# Mutations in an antibody Fv against an archaeal UPF0033 protein

A lone tryptophan marked the site on the target, a UPF0033 domain-containing protein from an uncultured archaeon. It lay on a helical surface that mixed leucine and isoleucine with charged side chains, beside a proline-containing loop. All structures and binding effects described here were computed rather than measured.

Target sequence: MDSSPSLRPDKVVDARGIPCPGPLLRLIDEFKNLAAGDIISVYSTDEGVKVDCRAWARKSGNEFLGDFEREGYYEVAVKKIAGEM

Starting Fv: VH: EVQLQESGPSLVKPSQTLSLTCSVTGDSITDDLWSWIRKFPGNKLEYMGYIIHDIYKYYHPSLKSRISITRDTSKNQYYLQLNSVTTEDTATYYCARRPGSYWGQGTSVTVSS VL: DIVLTQSPATLSVTPGDSVSLSCRASQSVNTALHWYQQKSHESPRLLIKYATESLSGIPSRFSGSGSGTDFTLSINSVETEDFGMYFCQQLMNDAQTFGGGTKLEIK

Structure prediction before any mutation:
Amino acid sequence: MDSSPSLRPDKVVDARGIPCPGPLLRLIDEFKNLAAGDIISVYSTDEGVKVDCRAWARKSGNEFLGDFEREGYYEVAVKKIAGEM
Amino acid sequence: EVQLQESGPSLVKPSQTLSLTCSVTGDSITDDLWSWIRKFPGNKLEYMGYIIHDIYKYYHPSLKSRISITRDTSKNQYYLQLNSVTTEDTATYYCARRPGSYWGQGTSVTVSS
Amino acid sequence: DIVLTQSPATLSVTPGDSVSLSCRASQSVNTALHWYQQKSHESPRLLIKYATESLSGIPSRFSGSGSGTDFTLSINSVETEDFGMYFCQQLMNDAQTFGGGTKLEIK
């Protein structure tokens, strides 16, 4: 059993079978609908999702919670930080 | 509310560089994917390319040698440069946030001597 | 490039009819397909994202179905404001492409 920290995402987006940057595009598309404090997870079969989502979270001022290896796919999680502007 | 507005010349001569500006209000250009799309006479749409921050740039292979997409985050603007234009580059040019989400009004560009 | 073939090229209907517009991809695009409406002198308007996902502010008479290579946009009981051009767009990879469009016109 996976011993990773317990994730309780508020939104899950399944982007498996779509090459990068497609998983990041799904993340960005859904992210605007989230409230501050919400967690979104993205499922991907492209290892690049780890680098893409971490970079995007940093640049956008949001929190990258981690990447997790699952059975045949990756899960990455980002937490929305209260927006400015 | 997010708004996008294209600006630039409506007429460009062959072999010159087409330069367009997309001015964005209501969102920061650092948070999303920003693209250029054009519509030819006859209603054919072509996806030209995009930027995501300074992380990614993509240019359509048919344009790769001629296109440049850049940004100025202090002005919240991003730009299209298309070098060595021909009459086949005559089109309505749109800037858009992500594929599909928000589009500018479009700006008509004619390439003619 | 992934080619999207839309059919029919033109569809003439009476308001109140229900219609289906087809988009066929030359290779699988999974669910990475968007549908747009474009009326004369307007920017494209996103109707359906990721093949089937609805959007706030889009009338419920618009729905999408399909995955892989065959996709359908359905308009249940066409209204007079629905006439115009309809495009599909694939975003499976960076080399995004659009279909050639279907013109929906009054009979």

Residues were numbered sequentially along each chain, not by an antibody scheme. In the starting model, the heavy chain covered target Leu25, Ile28, Trp56 and their neighbours, while the light chain met the target loop at Ile18, Pro19 and Pro21 and the charges of target Arg26, Asp29 and Glu30. Each mutant was built from, and compared with, the best design so far, called the working design.

1. With light-chain Y50F, the prediction left the working design the better binder by far. Tyr50, in CDR-L2, had rested against target Arg26, and the mutant could not be placed reliably on the target. Only a hydroxyl was removed, which suggested that a polar tip mattered on this charged surface, although no modelled hydrogen bond explained so large a loss.

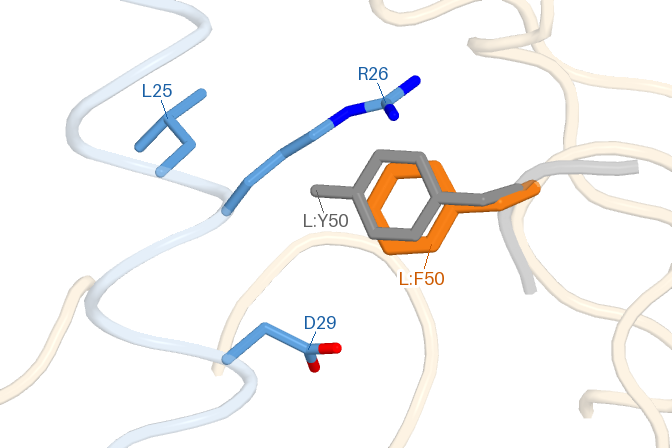
Light-chain Y50F beside target Leu25, Arg26 and Asp29, with the old side chain in gray, the new one in orange and target residues in blue. Each close-up shows one of several predicted models, with close polar atoms joined by dashes; the text follows the consensus of the predictions, so the two can differ.

2. For light-chain M92F, the predicted verdict was stabilizing for binding. Met92, in CDR-L3, had packed against target Ile18 and Pro19, and phenylalanine kept both contacts. A rigid aromatic ring may have suited this nonpolar loop better than a flexible methionine, since such rings sit well against proline. Elsewhere, heavy-chain Arg97 no longer lay close to the like charge of target Lys32. This mutant became the working design.

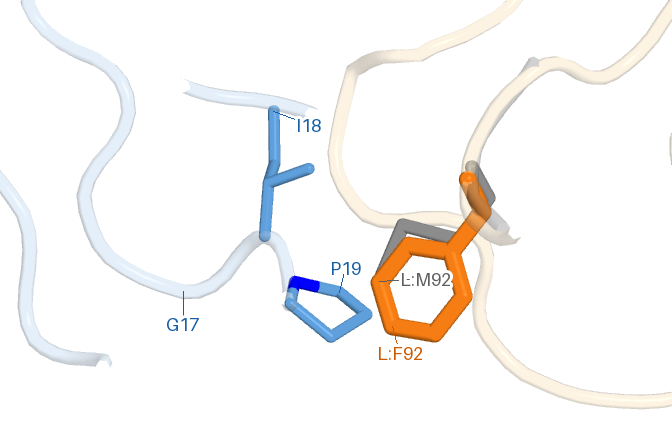
Light-chain M92F with target Gly17, Ile18 and Pro19.

3. Heavy-chain D31I was predicted to render the Fv less potent at binding than the working design. Asp31, in CDR-H1, had made a backbone hydrogen bond to target Trp56 and leaned on target Ser60. Isoleucine kept both and added packing against target Trp56 and Met85. Heavy-chain Tyr56 gained contact with target Pro21, while target Lys32 formed a salt bridge with heavy-chain Asp32 but again lay near heavy-chain Arg97. The added contacts apparently did not repay the loss of a charged, readily hydrated side chain.

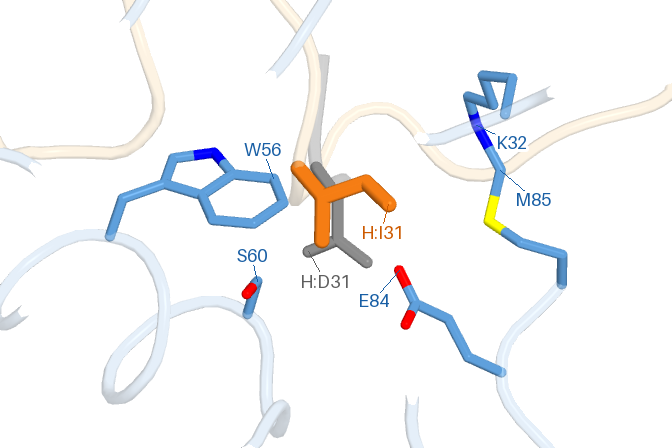
Heavy-chain D31I with target Lys32, Trp56, Ser60, Glu84 and Met85.

4. Relative to the working design, heavy-chain D31N was expected to bind worse. Asparagine preserved the backbone hydrogen bond to target Trp56 but gave up the contact with target Ser60. Heavy-chain Ile52 came away from target Ile28, and light-chain Asp94 from target Pro21. Heavy-chain Asp32 picked up target Ile28 and Lys32, and heavy-chain Arg97 approached that lysine. Because asparagine is close to aspartate in shape, the result pointed to a role for the negative charge.

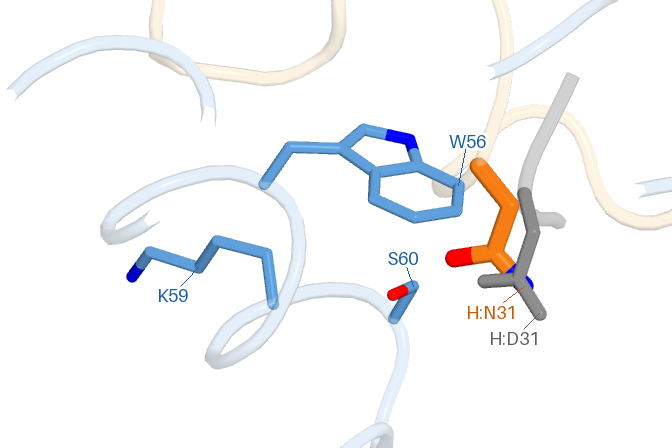
Heavy-chain D31N with target Trp56, Lys59 and Ser60.

5. When heavy-chain D31Y was introduced, the working design remained the better predicted binder. Tyrosine kept the aspartate's contacts with target Trp56 and Ser60. Heavy-chain Tyr56 reached target Pro21, and heavy-chain Asp32 and Arg97 again closed on target Lys32. However, heavy-chain Arg98 lost its packing against target Ile28, and light-chain Lys49 lost its salt bridge to target Asp29. Aliphatic, polar and aromatic replacements had now all fallen short, plausibly because Asp31 complemented a lysine-bearing surface even without a salt bridge of its own.

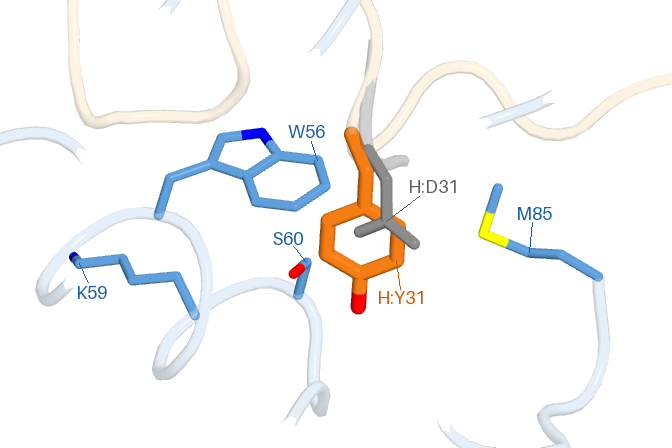
Heavy-chain D31Y with target Trp56, Lys59, Ser60 and Met85.

6. The mutation heavy-chain D27N was computed to be destabilizing for binding. Asp27, in CDR-H1, had formed a salt bridge with target Lys32, which the neutral amide only grazed. Along the same loop, heavy-chain Asp31 lost its hold on target Trp56 and Ser60, and heavy-chain Leu33 left target Leu25, which heavy-chain Arg98 met instead. Heavy-chain Asp32 paired with the lysine, with heavy-chain Arg97 close by. The original salt bridge may therefore have helped to seat the whole loop.

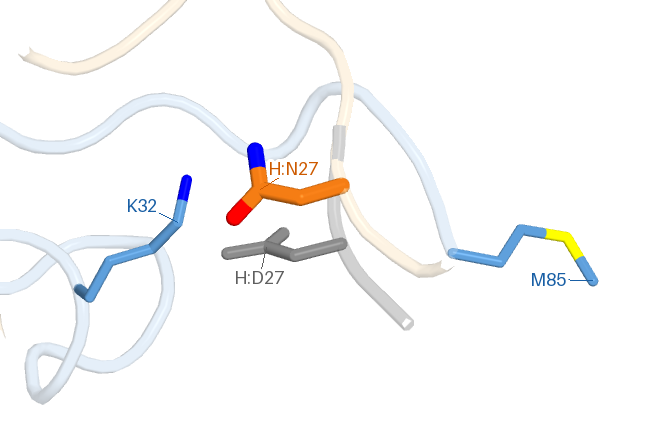
Heavy-chain D27N with target Lys32 and Met85.

7. Heavy-chain D31F together with light-chain E53Y rendered the Fv, in the prediction, far less potent at binding than the working design. No dependable model of the complex emerged. Heavy-chain Asp31 had touched target Trp56 and Ser60, and light-chain Glu53, in CDR-L2, had paired with target Arg26 while lying near target Glu30. Tyrosine would have removed that repulsion at the price of the salt bridge. Trading both acids for aromatic rings probably spoiled the charge match, but the share due to each mutation was unknown.

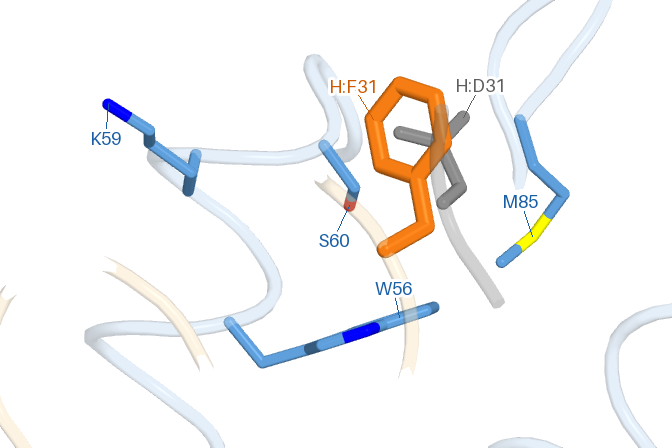
Heavy-chain D31F with target Trp56, Lys59, Ser60 and Met85.

8. Relative to the working design, the mutant carrying heavy-chain D27N and Y56H was predicted to bind far worse. Asn27 again lacked the salt bridge to target Lys32. Tyr56, in CDR-H2, had only brushed target Asp52 in the working design, and histidine made similarly faint contact with target Pro21 and Asp52. Heavy-chain Asp31 and Ile52 slipped off target Ser60 and Ile28, respectively. The loss exceeded that of D27N alone, suggesting that the smaller, more polar ring carried a further cost in this background.

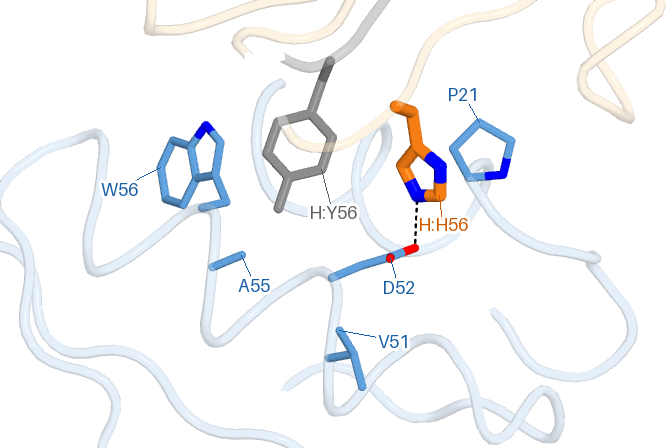
Heavy-chain Y56H with target Pro21, Val51, Asp52, Ala55 and Trp56.

9. With heavy-chain I52V and light-chain T31F, the working design stayed far ahead as the predicted binder. Ile52, in CDR-H2, had sat against target Ile28, whereas the shorter valine only skimmed target Leu25, Ile28 and Trp56. Thr31, in CDR-L1, had lightly touched target Ile18, and phenylalanine found no lasting partner. The pair thus loosened a nonpolar contact and added an unengaged ring, though the contacts did not establish why the loss was so large.

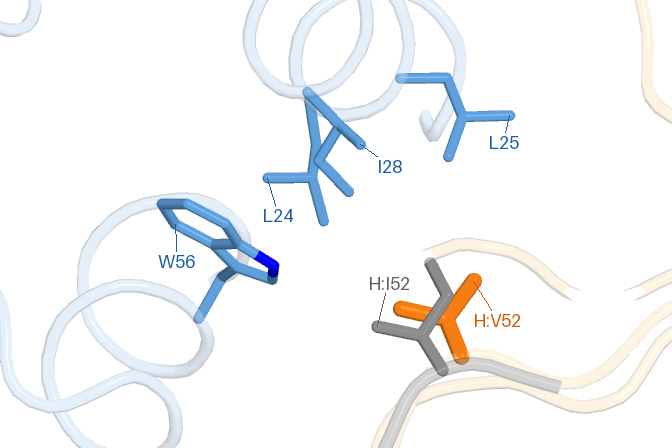
Heavy-chain I52V with target Leu24, Leu25, Ile28 and Trp56.

10. For heavy-chain R98T with light-chain Y50L, the computed verdict was strongly destabilizing for binding. Arg98, in CDR-H3, had lain across target Ile28 and Asp29, holding the latter by a salt bridge and a hydrogen bond to its backbone. Threonine had neither the reach nor the charge for that role, and leucine removed the light-chain ring that had met target Arg26. The mutant's position on the target was unresolved, and either mutation could have been responsible.

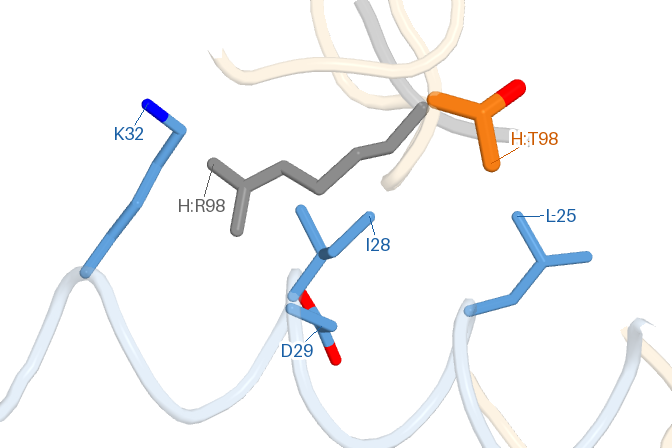
Heavy-chain R98T with target Leu25, Ile28, Asp29 and Lys32.

11. Heavy-chain S28L plus light-chain Y50Q was expected to make the Fv far less potent at binding than the working design. Ser28, in CDR-H1, had made only glancing contact with target Lys32, while light-chain Tyr50 had supported target Arg26. No trustworthy arrangement of the complex was found, as with the earlier mutants lacking this tyrosine. That made Y50Q the likelier cause and hinted that polarity without the ring was insufficient, although S28L was not tested separately.

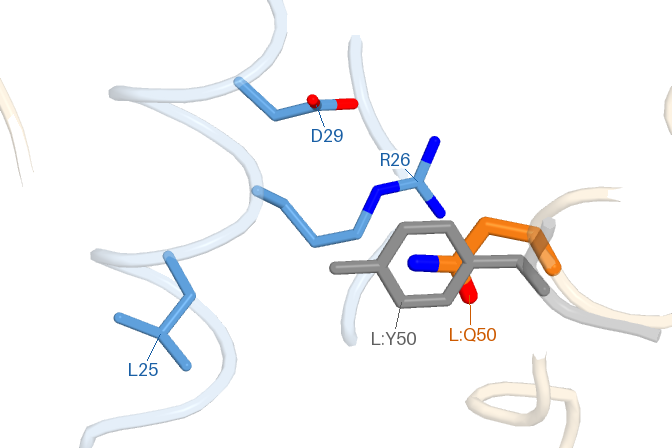
Light-chain Y50Q, with the mutant laid onto the earlier design's pose, beside target Leu25, Arg26 and Asp29.

12. Relative to the working design, heavy-chain S28V with heavy-chain S101G was predicted to bind about the same. Ser28 had grazed target Lys32, and Ser101, in CDR-H3, had grazed target Asp29. Neither replacement kept a consistent contact, so both serines appeared to contribute little. Heavy-chain Arg97 approached target Lys32 here without an evident net penalty. The mutations were not carried forward.

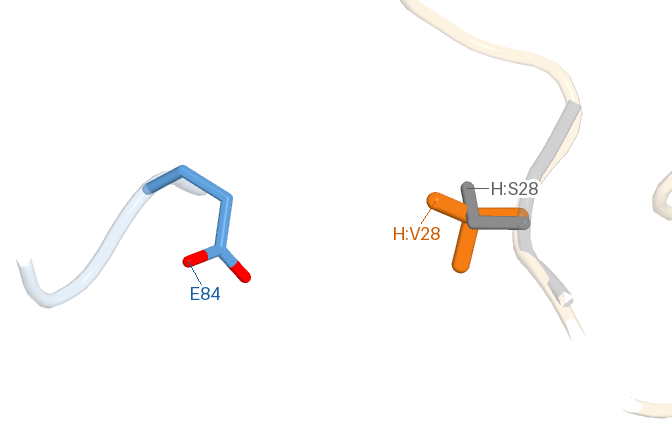
Heavy-chain S28V with target Glu84.

13. When light-chain A32F and D94Y were made together, the working design remained much the better predicted binder. Ala32, in CDR-L1, had just reached target Ile18, and Asp94, in CDR-L3, had rested on target Pro21. The bulky rings may have crowded this target loop, but the mutant gave no reliable complex in which to check that idea.

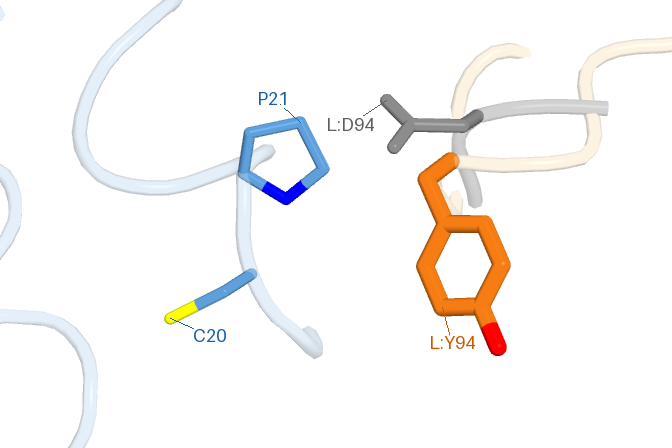
Light-chain D94Y with target Cys20 and Pro21.

14. The mutation heavy-chain L33V was modelled as stabilizing for binding. Leu33, in CDR-H1, had packed against target Leu25 alone, and valine met both Leu25 and Ile28. The gain came even though heavy-chain Arg98 lost its packing against target Ile28 and heavy-chain Arg97 lay near target Lys32. Broader coverage of the nonpolar patch from this position was the likely benefit. L33V joined light-chain M92F in the working design.

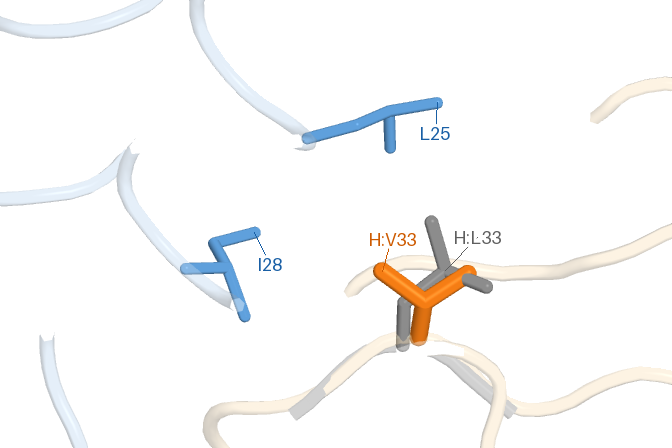
Heavy-chain L33V with target Leu25 and Ile28.

15. Heavy-chain V33F with heavy-chain I52L was predicted to render the Fv more potent at binding than the working design. Phenylalanine kept the valine's contacts with target Leu25 and Ile28 and extended to target Pro21 and Leu24. Ile52 had pressed against target Ile28, whereas leucine only brushed target Leu24, Ile28 and Trp56. Heavy-chain Pro99 gained contact with target Leu25, and heavy-chain Tyr56 lost contact with target Leu24. The ring plausibly covered the patch more fully while leucine made room, but neither mutation was tested alone. Both were kept.

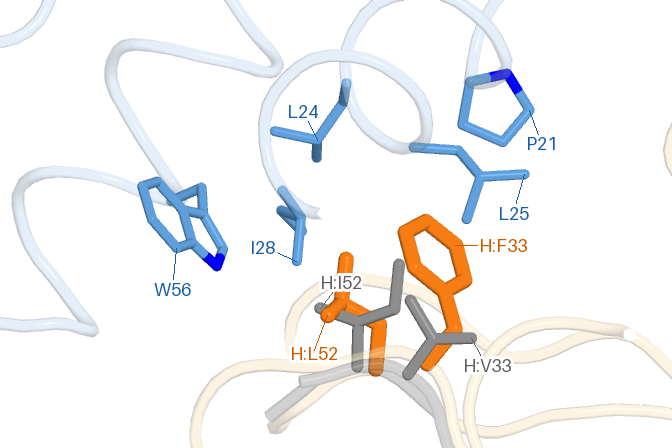
Heavy-chain V33F and I52L with target Pro21, Leu24, Leu25, Ile28 and Trp56.

The best design overall was mutant 15, which differed from the start by heavy-chain L33F and I52L and light-chain M92F. It was predicted to bind far better than the starting Fv, with a well-defined modelled interface.

Final Fv: VH: EVQLQESGPSLVKPSQTLSLTCSVTGDSITDDFWSWIRKFPGNKLEYMGYILHDIYKYYHPSLKSRISITRDTSKNQYYLQLNSVTTEDTATYYCARRPGSYWGQGTSVTVSS VL: DIVLTQSPATLSVTPGDSVSLSCRASQSVNTALHWYQQKSHESPRLLIKYATESLSGIPSRFSGSGSGTDFTLSINSVETEDFGMYFCQQLFNDAQTFGGGTKLEIK

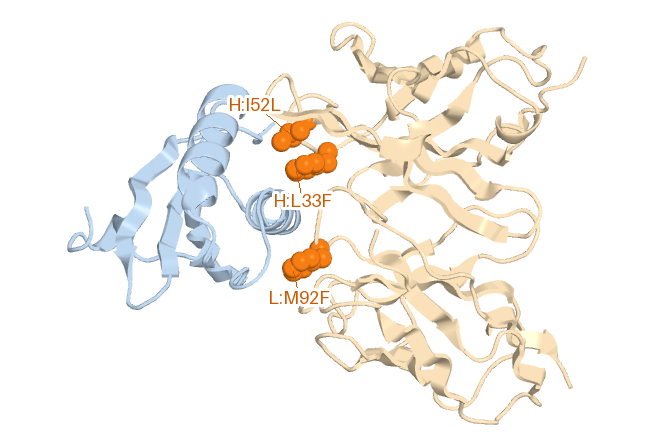
The final complex, with the target in pale blue, the Fv in pale orange and side chains that differ from the start as orange spheres.

Against this target, the predictions favored broad nonpolar coverage from positions already in contact. Heavy-chain position 33 did best as phenylalanine, paired with heavy-chain Leu52 and spanning target Pro21, Leu24, Leu25 and Ile28. Light-chain position 92 favored phenylalanine against target Pro19.

Around that patch, they favored keeping complementary charges and polar rings: heavy-chain Asp27 against target Lys32, heavy-chain Asp31 beside target Trp56 and Ser60, and light-chain Tyr50, hydroxyl included, against target Arg26. Combined mutations gave less direct support for heavy-chain Arg98 at target Asp29, heavy-chain Tyr56 at target Asp52, light-chain Glu53 at target Arg26 and light-chain Asp94 at target Pro21. Salt bridges from heavy-chain Asp54 to target Lys59 and from light-chain Lys49 to target Asp29 and Glu30 were present in the final model but went untested.

The predictions argued against neutralizing heavy-chain Asp27 or Asp31, replacing light-chain Tyr50 and, more tentatively, placing bulky rings at light-chain positions 31, 32 and 94. Extra nonpolar contact accompanied better predicted binding on the target's leucine-rich patch, but not where it cost the Fv an acidic side chain.